Interviewer: The target is an RNA polymerase sigma factor 70 region 4 type 2 domain-containing protein from Streptomycetaceae.

Target sequence: MTIPVRLLRELFRNLQAWNALYEIEGKDTITGPDRSEYCIHDIVHLYLTAVNGRGANGKHLLSPRQREAIQLFLIENRPEREVARIMGVSEDNPVASYATQGLVRLNQLIETGVIPGVGDREDEAVAA

Starting nanobody: EVQLVESGGGLVQPGGSLTLSCAASGFTFSDNIMAWYRQAPGKKRELVAGIDSGGITAYMDSVKGRFTISRDNAKNSVYLQMNSLRAEDTAVYYCARITPSRGRLGEFSISWGQGTLVTVSS

In silico complex, binder last:
């Protein structure tokens, strides 16, 4: 199942804190404003797939800029100017645009079955 | 300085309802998870419900469907509506702010309120 890009952005922006609550309290289930339930574990896996995942050709699923923007701007919630300085980019590529492109690409990969969607991992034993 | 002030606790009969409120100050309310924890006598403090800046929520299983967490960013407040209360819900309830440490995955801090007592008794 795909997740609307606006919601996925919010999930990633808050994932560090939700994952900390999961690790401390063992609470894995969260509910989005669309009333869909999400397993924090699945969102963490989607994040790890976004930044580390590789396709059948051995290449990363997302571009280097998309991965870096997702990690620094979304997951770590750093200010956009700081992220641009860290990434060494600034010509005409705003960091938020790279992050959004990465989230759109993730949804495309889910829609085409290249990676599992949220809730689709029930048959896979992915602990932590 | 972060300040969290709970209110709304009290004595209620089983099946009754209460609304807890937490007024927050001293931080940018919109970029945090806010939560309610509770601690019953002889038990460790436990998460009851949490809500983030985007409206994503979590509930402990025993309160799901009975309790509703909400936030009002304009008033810097978070609320816990508690319905169908049971004796086992008796506890001191704490408002909490959960903030990840900047630039480090997996690090976070928790700021606590002073707590408000909820007693569910006949």

Designer: All structures and binding effects here are computed predictions, not measurements.

Interviewer: With each chain numbered sequentially, is the nanobody's Gly103Ser variant predicted to bind more strongly?

Designer: No, it appears comparable, so the starting design remains the baseline. Gly103 in CDR3 only grazes the target's Glu76, and serine finds no lasting contact.

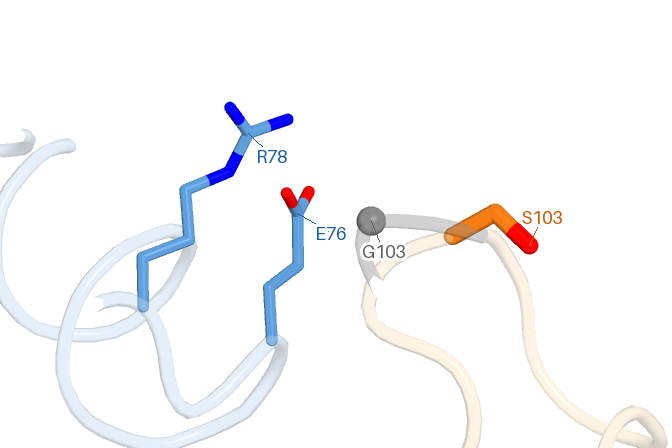
Gly103Ser near target Glu76 and Arg78, with the old side chain gray, the new one orange and target residues blue. Throughout, dashed lines are the polar contacts of just the one model drawn; the discussion ignores those that don't recur across predictions.

Interviewer: What is the expected effect of Tyr59Trp, Ile98Gly and Arg102Lys together?

Designer: They are expected to diminish binding. In the baseline, CDR2's Tyr59 makes a backbone hydrogen bond to target Lys27, while in CDR3, Ile98 rests on target Leu21 and Arg102 forms a salt bridge with target Glu82. The variant cannot be placed reliably, so the cause is unclear.

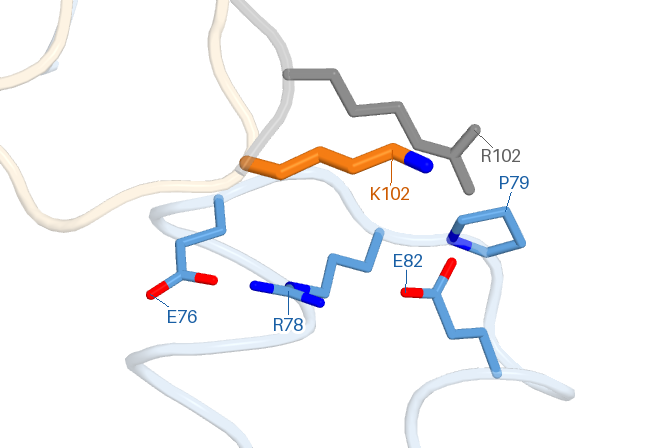
Arg102Lys with target Glu76, Arg78, Pro79 and Glu82.

Interviewer: Would Ile33Tyr with Ser53Asn bind better or worse than the baseline?

Designer: Worse, by prediction. Ile33 in CDR1 lies against target Ala17 and Trp18, and Ser53 in CDR2 brushes target Glu10 and Asn14. Larger side chains may crowd this helix, but there is no trustworthy pose to confirm it.

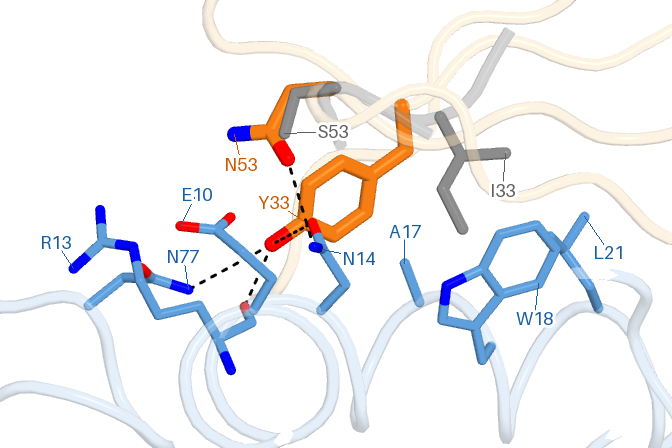
Ile33Tyr and Ser53Asn with target Glu10, Asn14, Ala17 and Trp18.

Interviewer: Choose one label for Ile33Gln, Ala58Ile and Gly106Asn together: beneficial, detrimental or neutral.

Designer: Detrimental, with a large predicted loss. Ile33 turns polar beside target Ala17 and Trp18, and CDR2's Ala58 grows where it meets target Trp18 and Lys27. Gly106 in CDR3 originally just skims target Gln16. The variant's placement is uncertain, and any of these could be responsible.

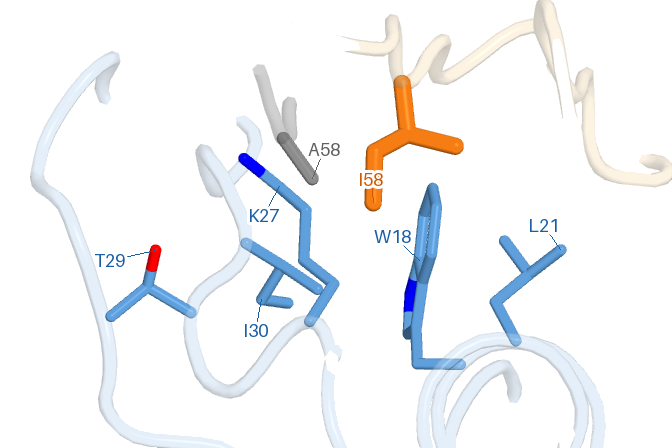
Ala58Ile with target Trp18, Lys27, Thr29 and Ile30.

Interviewer: Is Tyr59Trp with Leu105His an upgrade?

Designer: No, a predicted downgrade, with no dependable pose. Tyr59 bonds to target Lys27 through the backbone, which a larger ring would not obviously help. Leu105 in CDR3 leans on target Gln16, and histidine is more polar. Neither mutation is tested alone.

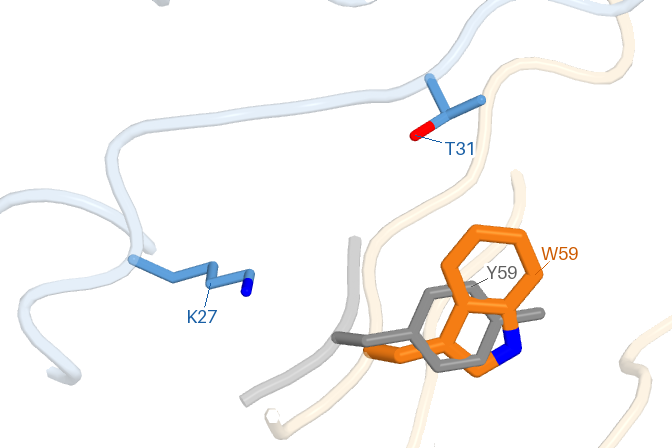
Tyr59Trp with target Lys27 and Thr31.

Interviewer: Does the Gly103Gln variant retain less affinity than the baseline?

Designer: No, its predicted affinity is about the same, and it is not kept. Like serine, glutamine trades a faint touch on target Glu76 for no stable contact. Binder Thr57 gains a hydrogen bond to the backbone of target Thr31, without evident benefit.

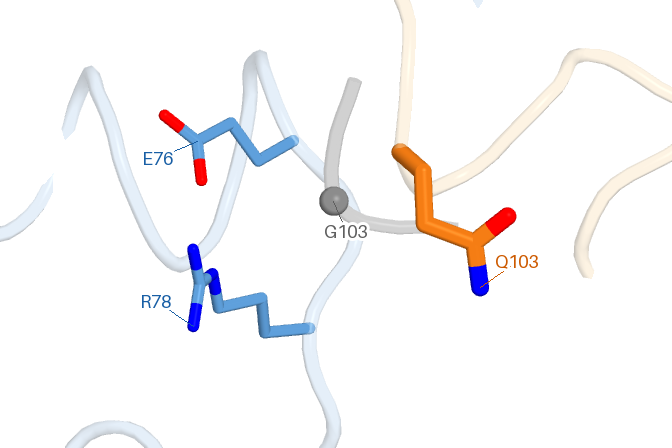
Gly103Gln with target Glu76 and Arg78.

Interviewer: Is a variant with Gly50Met, Ile51Phe and Gly55Leu predicted to bind more strongly?

Designer: No, it appears to bind more weakly. These CDR2 residues hardly reach the target: Gly50 and Ile51 lie near its Trp18, and Gly55 near its Thr31 and Pro33. Adding bulk and removing flexible glycines might distort the loop, though the pose is too uncertain to tell.

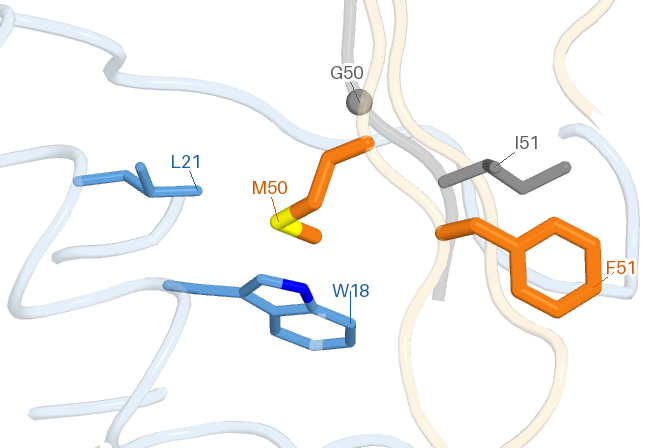
Gly50Met and Ile51Phe with target Trp18 and Leu21.

Interviewer: What should Gly54Ala with Leu105Phe do to binding?

Designer: The pair is expected to enhance it and becomes the baseline. Where leucine meets only target Gln16, Phe105 also reaches target Leu15, Asn19, Val44, Tyr47 and Ile75. Ala54 in CDR2 settles against target Glu10, while binder Ile56 loses target Leu7. The ring filling a largely hydrophobic patch is a plausible reason, but alanine may contribute too.

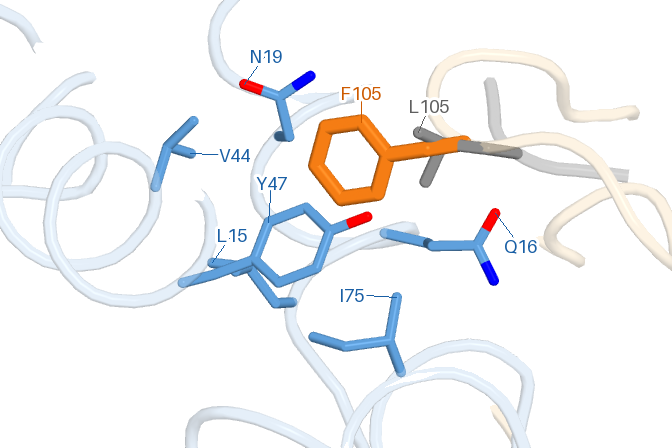
Leu105Phe with target Leu15, Gln16, Asn19, Val44, Tyr47 and Ile75.

Interviewer: Would Ile98Met bind better or worse than this baseline?

Designer: Neither; the prediction is about the same, so isoleucine stays. Ile98 now touches target Ala17 and Leu21. Methionine, also hydrophobic, keeps the Leu21 contact, which seems sufficient.

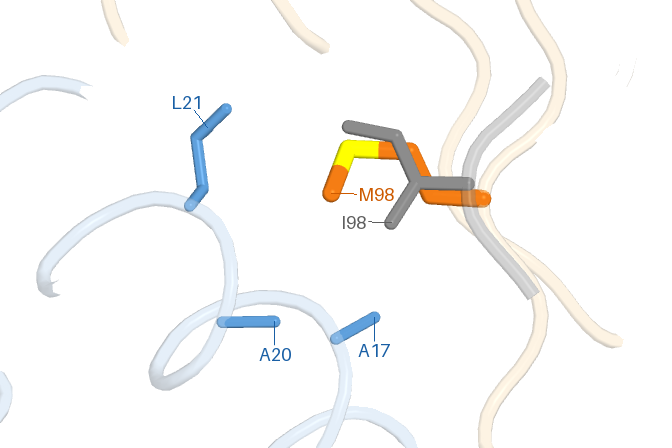
Ile98Met with target Ala17, Ala20 and Leu21.

Interviewer: Are Ser53Thr, Phe105Trp and Phe108Val together beneficial, detrimental or neutral?

Designer: Detrimental, as modelled. Thr53 keeps the hydrogen bond that serine now makes to target Asn14, and Trp105 covers the same patch as phenylalanine. In CDR3, Val108 holds target Ala20 but loses Ile24, and binder Ala58 and Tyr59 lose their contacts with target Lys27. Valine's shorter reach may matter, although it is not isolated.

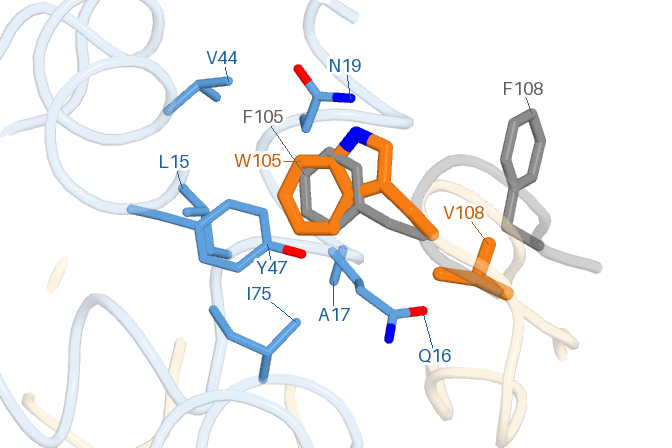
Phe105Trp and Phe108Val with target Leu15, Gln16, Asn19 and Tyr47.

Interviewer: Is Asp52Tyr with Ile98Leu an upgrade?

Designer: No, a steep predicted downgrade. Asp52 in CDR2 nestles against target Asn14 and Trp18 and hydrogen-bonds to both, an arrangement that bulky tyrosine probably cannot copy. Ile98Leu, beside target Ala17 and Leu21, looks milder, but the variant has no reliable pose and either could contribute.

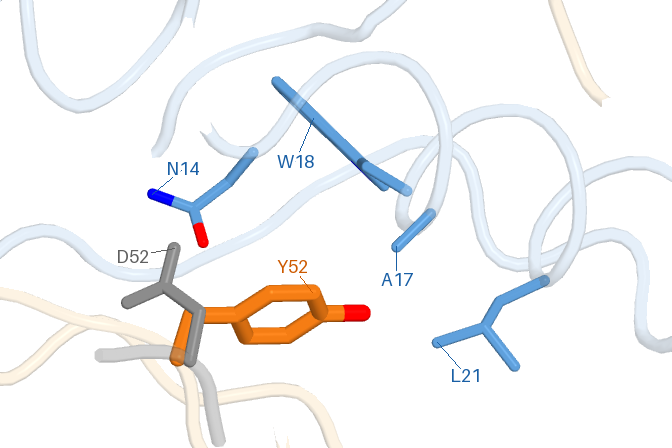
Asp52Tyr with target Asn14, Ala17, Trp18 and Leu21.

Interviewer: Does Ala58Thr leave less affinity than the baseline has?

Designer: No, it is predicted to hold more, and it is carried forward. Threonine keeps alanine's contacts with target Trp18 and Lys27, adds target Ile30 and hydrogen-bonds to the backbone of target Thr29. A small side chain with both a methyl and a hydroxyl seems to suit this strand, even though binder Phe105 loses target Ile75.

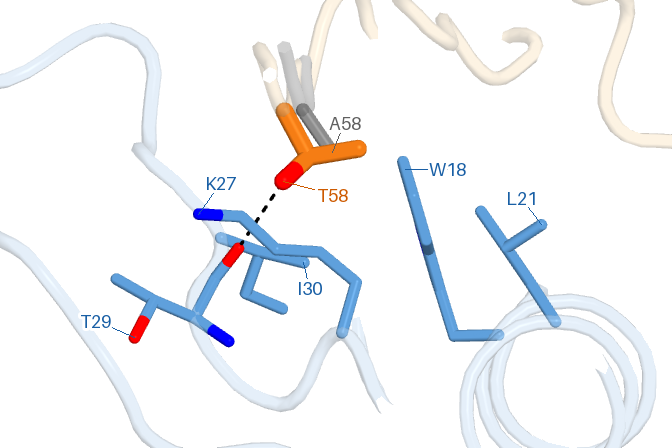
Ala58Thr with target Trp18, Lys27, Thr29 and Ile30.

Interviewer: Are Ile56Phe, Thr99Ser and Phe108Tyr together predicted to strengthen binding?

Designer: Yes, they appear to, and all join the baseline. Ile56 in CDR2 touches target Leu11, Trp18 and Ile30; phenylalanine extends that to Leu7, Gly32, Pro33 and Tyr38. CDR3 position 99 has no persistent contact either way, Tyr108 keeps target Ala20 and Ile24, and binder Thr58 loses target Lys27. Fuller packing at 56 is a likely explanation, though the mutations are not separated.

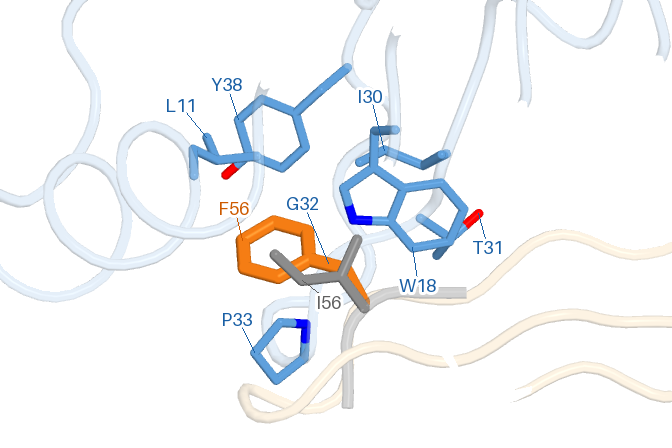
Ile56Phe with target Leu11, Trp18, Ile30, Pro33 and Tyr38.

Interviewer: What is the expected effect of Phe56Arg?

Designer: It is expected to diminish binding greatly. Arginine hydrogen-bonds to the backbone of target Leu7 and still lies along Leu11 and Ile30, but gives up target Trp18, Pro33 and Tyr38. Binder Asp52 also loses its hydrogen bond to target Asn14, and framework Lys64 its salt bridge with target Glu37. This hydrophobic pocket seems poorly suited to a charge.

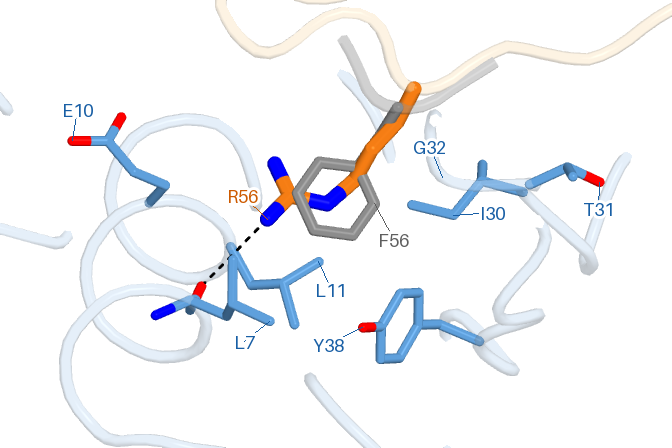
Phe56Arg with target Leu7, Glu10, Leu11, Ile30 and Tyr38.

Interviewer: Would Arg102Gly with Gly103Arg bind better or worse?

Designer: Better, by prediction, making this the new baseline. By now Arg102 only skirts target Glu76, Pro79 and Glu82, and the glycine replacing it grazes target Gln16. Arg103 forms a salt bridge with target Glu82 and lies against target Arg78, despite their like charges. Binder Asp31 loses a salt bridge with target Arg13. Since serine and glutamine at 103 change little, the charge may be what helps, though glycine at 102 could also ease the loop into place.

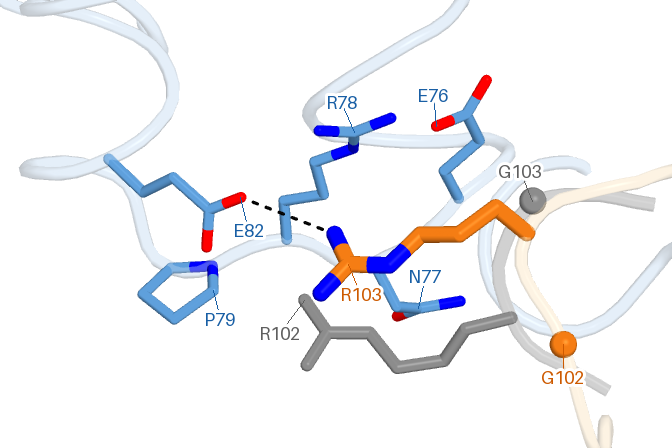
Gly103Arg and Arg102Gly with target Glu76, Arg78, Pro79 and Glu82.

Interviewer: Which label fits Asp52Ala, Ser53Ile and Arg104Gln together: beneficial, detrimental or neutral?

Designer: Detrimental, in the prediction. Ala52 still touches target Trp18 but loses the hydrogen bonds to it and to target Asn14. Position 53 and CDR3 position 104 remain marginal contacts, while binder Thr58 gains packing against target Lys27 and Ile30. The missing hydrogen bonds are the likeliest cause.

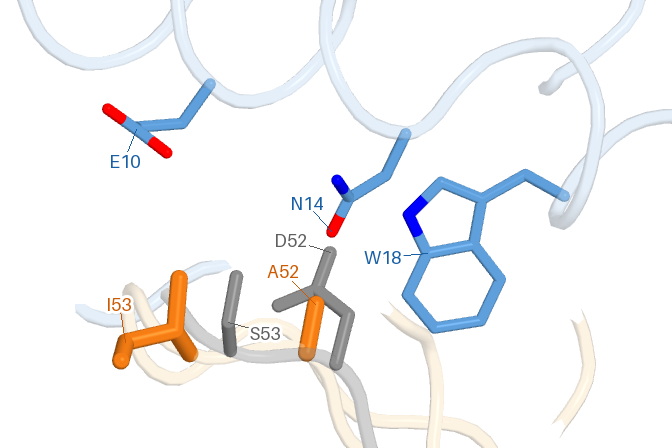
Asp52Ala and Ser53Ile with target Glu10, Asn14 and Trp18.

Interviewer: Is combining Phe56Thr, Arg103Lys and Phe105Asn an upgrade?

Designer: No, a large predicted downgrade. Lysine preserves the charge that pairs with target Glu82, but smaller polar residues replace the rings against target Trp18 and Tyr47. Lost hydrophobic packing is a reasonable guess, with no credible pose to check it against.

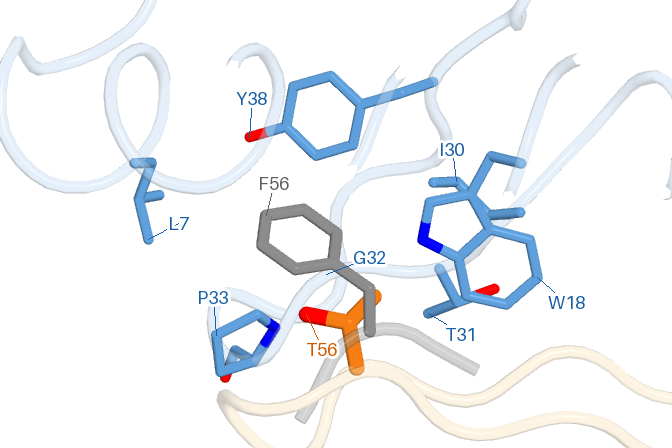
Phe56Thr, laid onto the earlier design's pose, with target Leu7, Trp18, Ile30 and Tyr38.

Interviewer: Does Gly50Ser with Phe105Arg retain less affinity than the baseline?

Designer: Yes, it is predicted to retain far less. Ser50 sits more closely against target Trp18, but Arg105 merely brushes target Gln16, abandoning Leu15, Asn19, Val44 and Tyr47. Binder Thr58 also loses its hydrogen bond to target Thr29. Leaving that patch uncovered probably accounts for much of the loss.

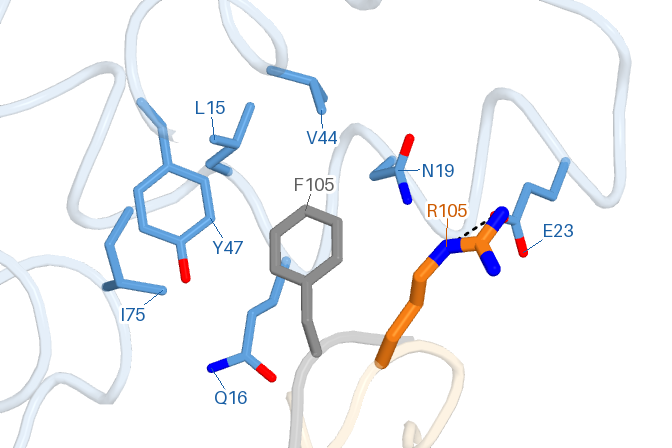
Phe105Arg with target Leu15, Gln16, Asn19, Val44 and Tyr47.

Interviewer: Which design is best overall?

Designer: The one carrying Gly54Ala, Ile56Phe, Ala58Thr, Thr99Ser, Arg102Gly, Gly103Arg, Leu105Phe and Phe108Tyr. It is predicted to bind far better than the start, with a confidently modelled interface.

Final nanobody: EVQLVESGGGLVQPGGSLTLSCAASGFTFSDNIMAWYRQAPGKKRELVAGIDSAGFTTYMDSVKGRFTISRDNAKNSVYLQMNSLRAEDTAVYYCARISPSGRRFGEYSISWGQGTLVTVSS

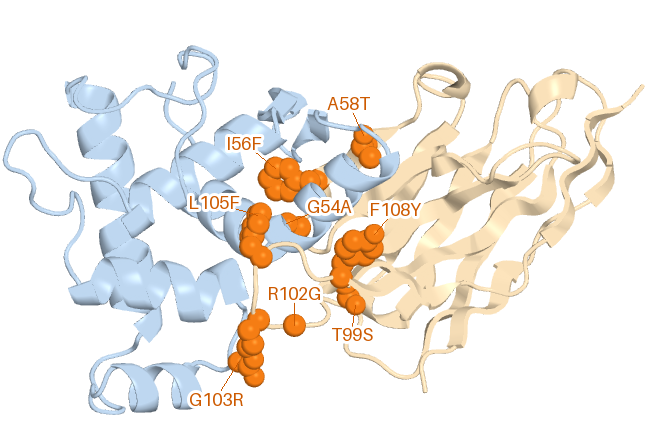
The final complex, with the target pale blue, the binder pale orange and side chains that differ from the start as orange spheres.

Interviewer: What does this target want from a binder?

Designer: The predictions favor phenylalanine at binder position 56, among target Leu11, Trp18, Ile30 and Tyr38, and at 105, against target Leu15, Val44 and Tyr47. Around those rings they favor well-placed polar groups: Asp52 bonding to target Asn14 and Trp18, Thr58 to the backbone of target Thr29, and Arg103, alongside Gly102, pairing with target Glu82. Hydrophobic residues at binder positions 33 and 98 and an aromatic at 108 cover the target helix from Ala17 to Ile24.

They disfavor arginine at 56 most directly. On the less certain evidence of combined mutations, they also argue against polar or charged residues at 105, replacing Asp52 or Ile33, shrinking 98 or 108, and putting bulk on Gly50 and Gly55.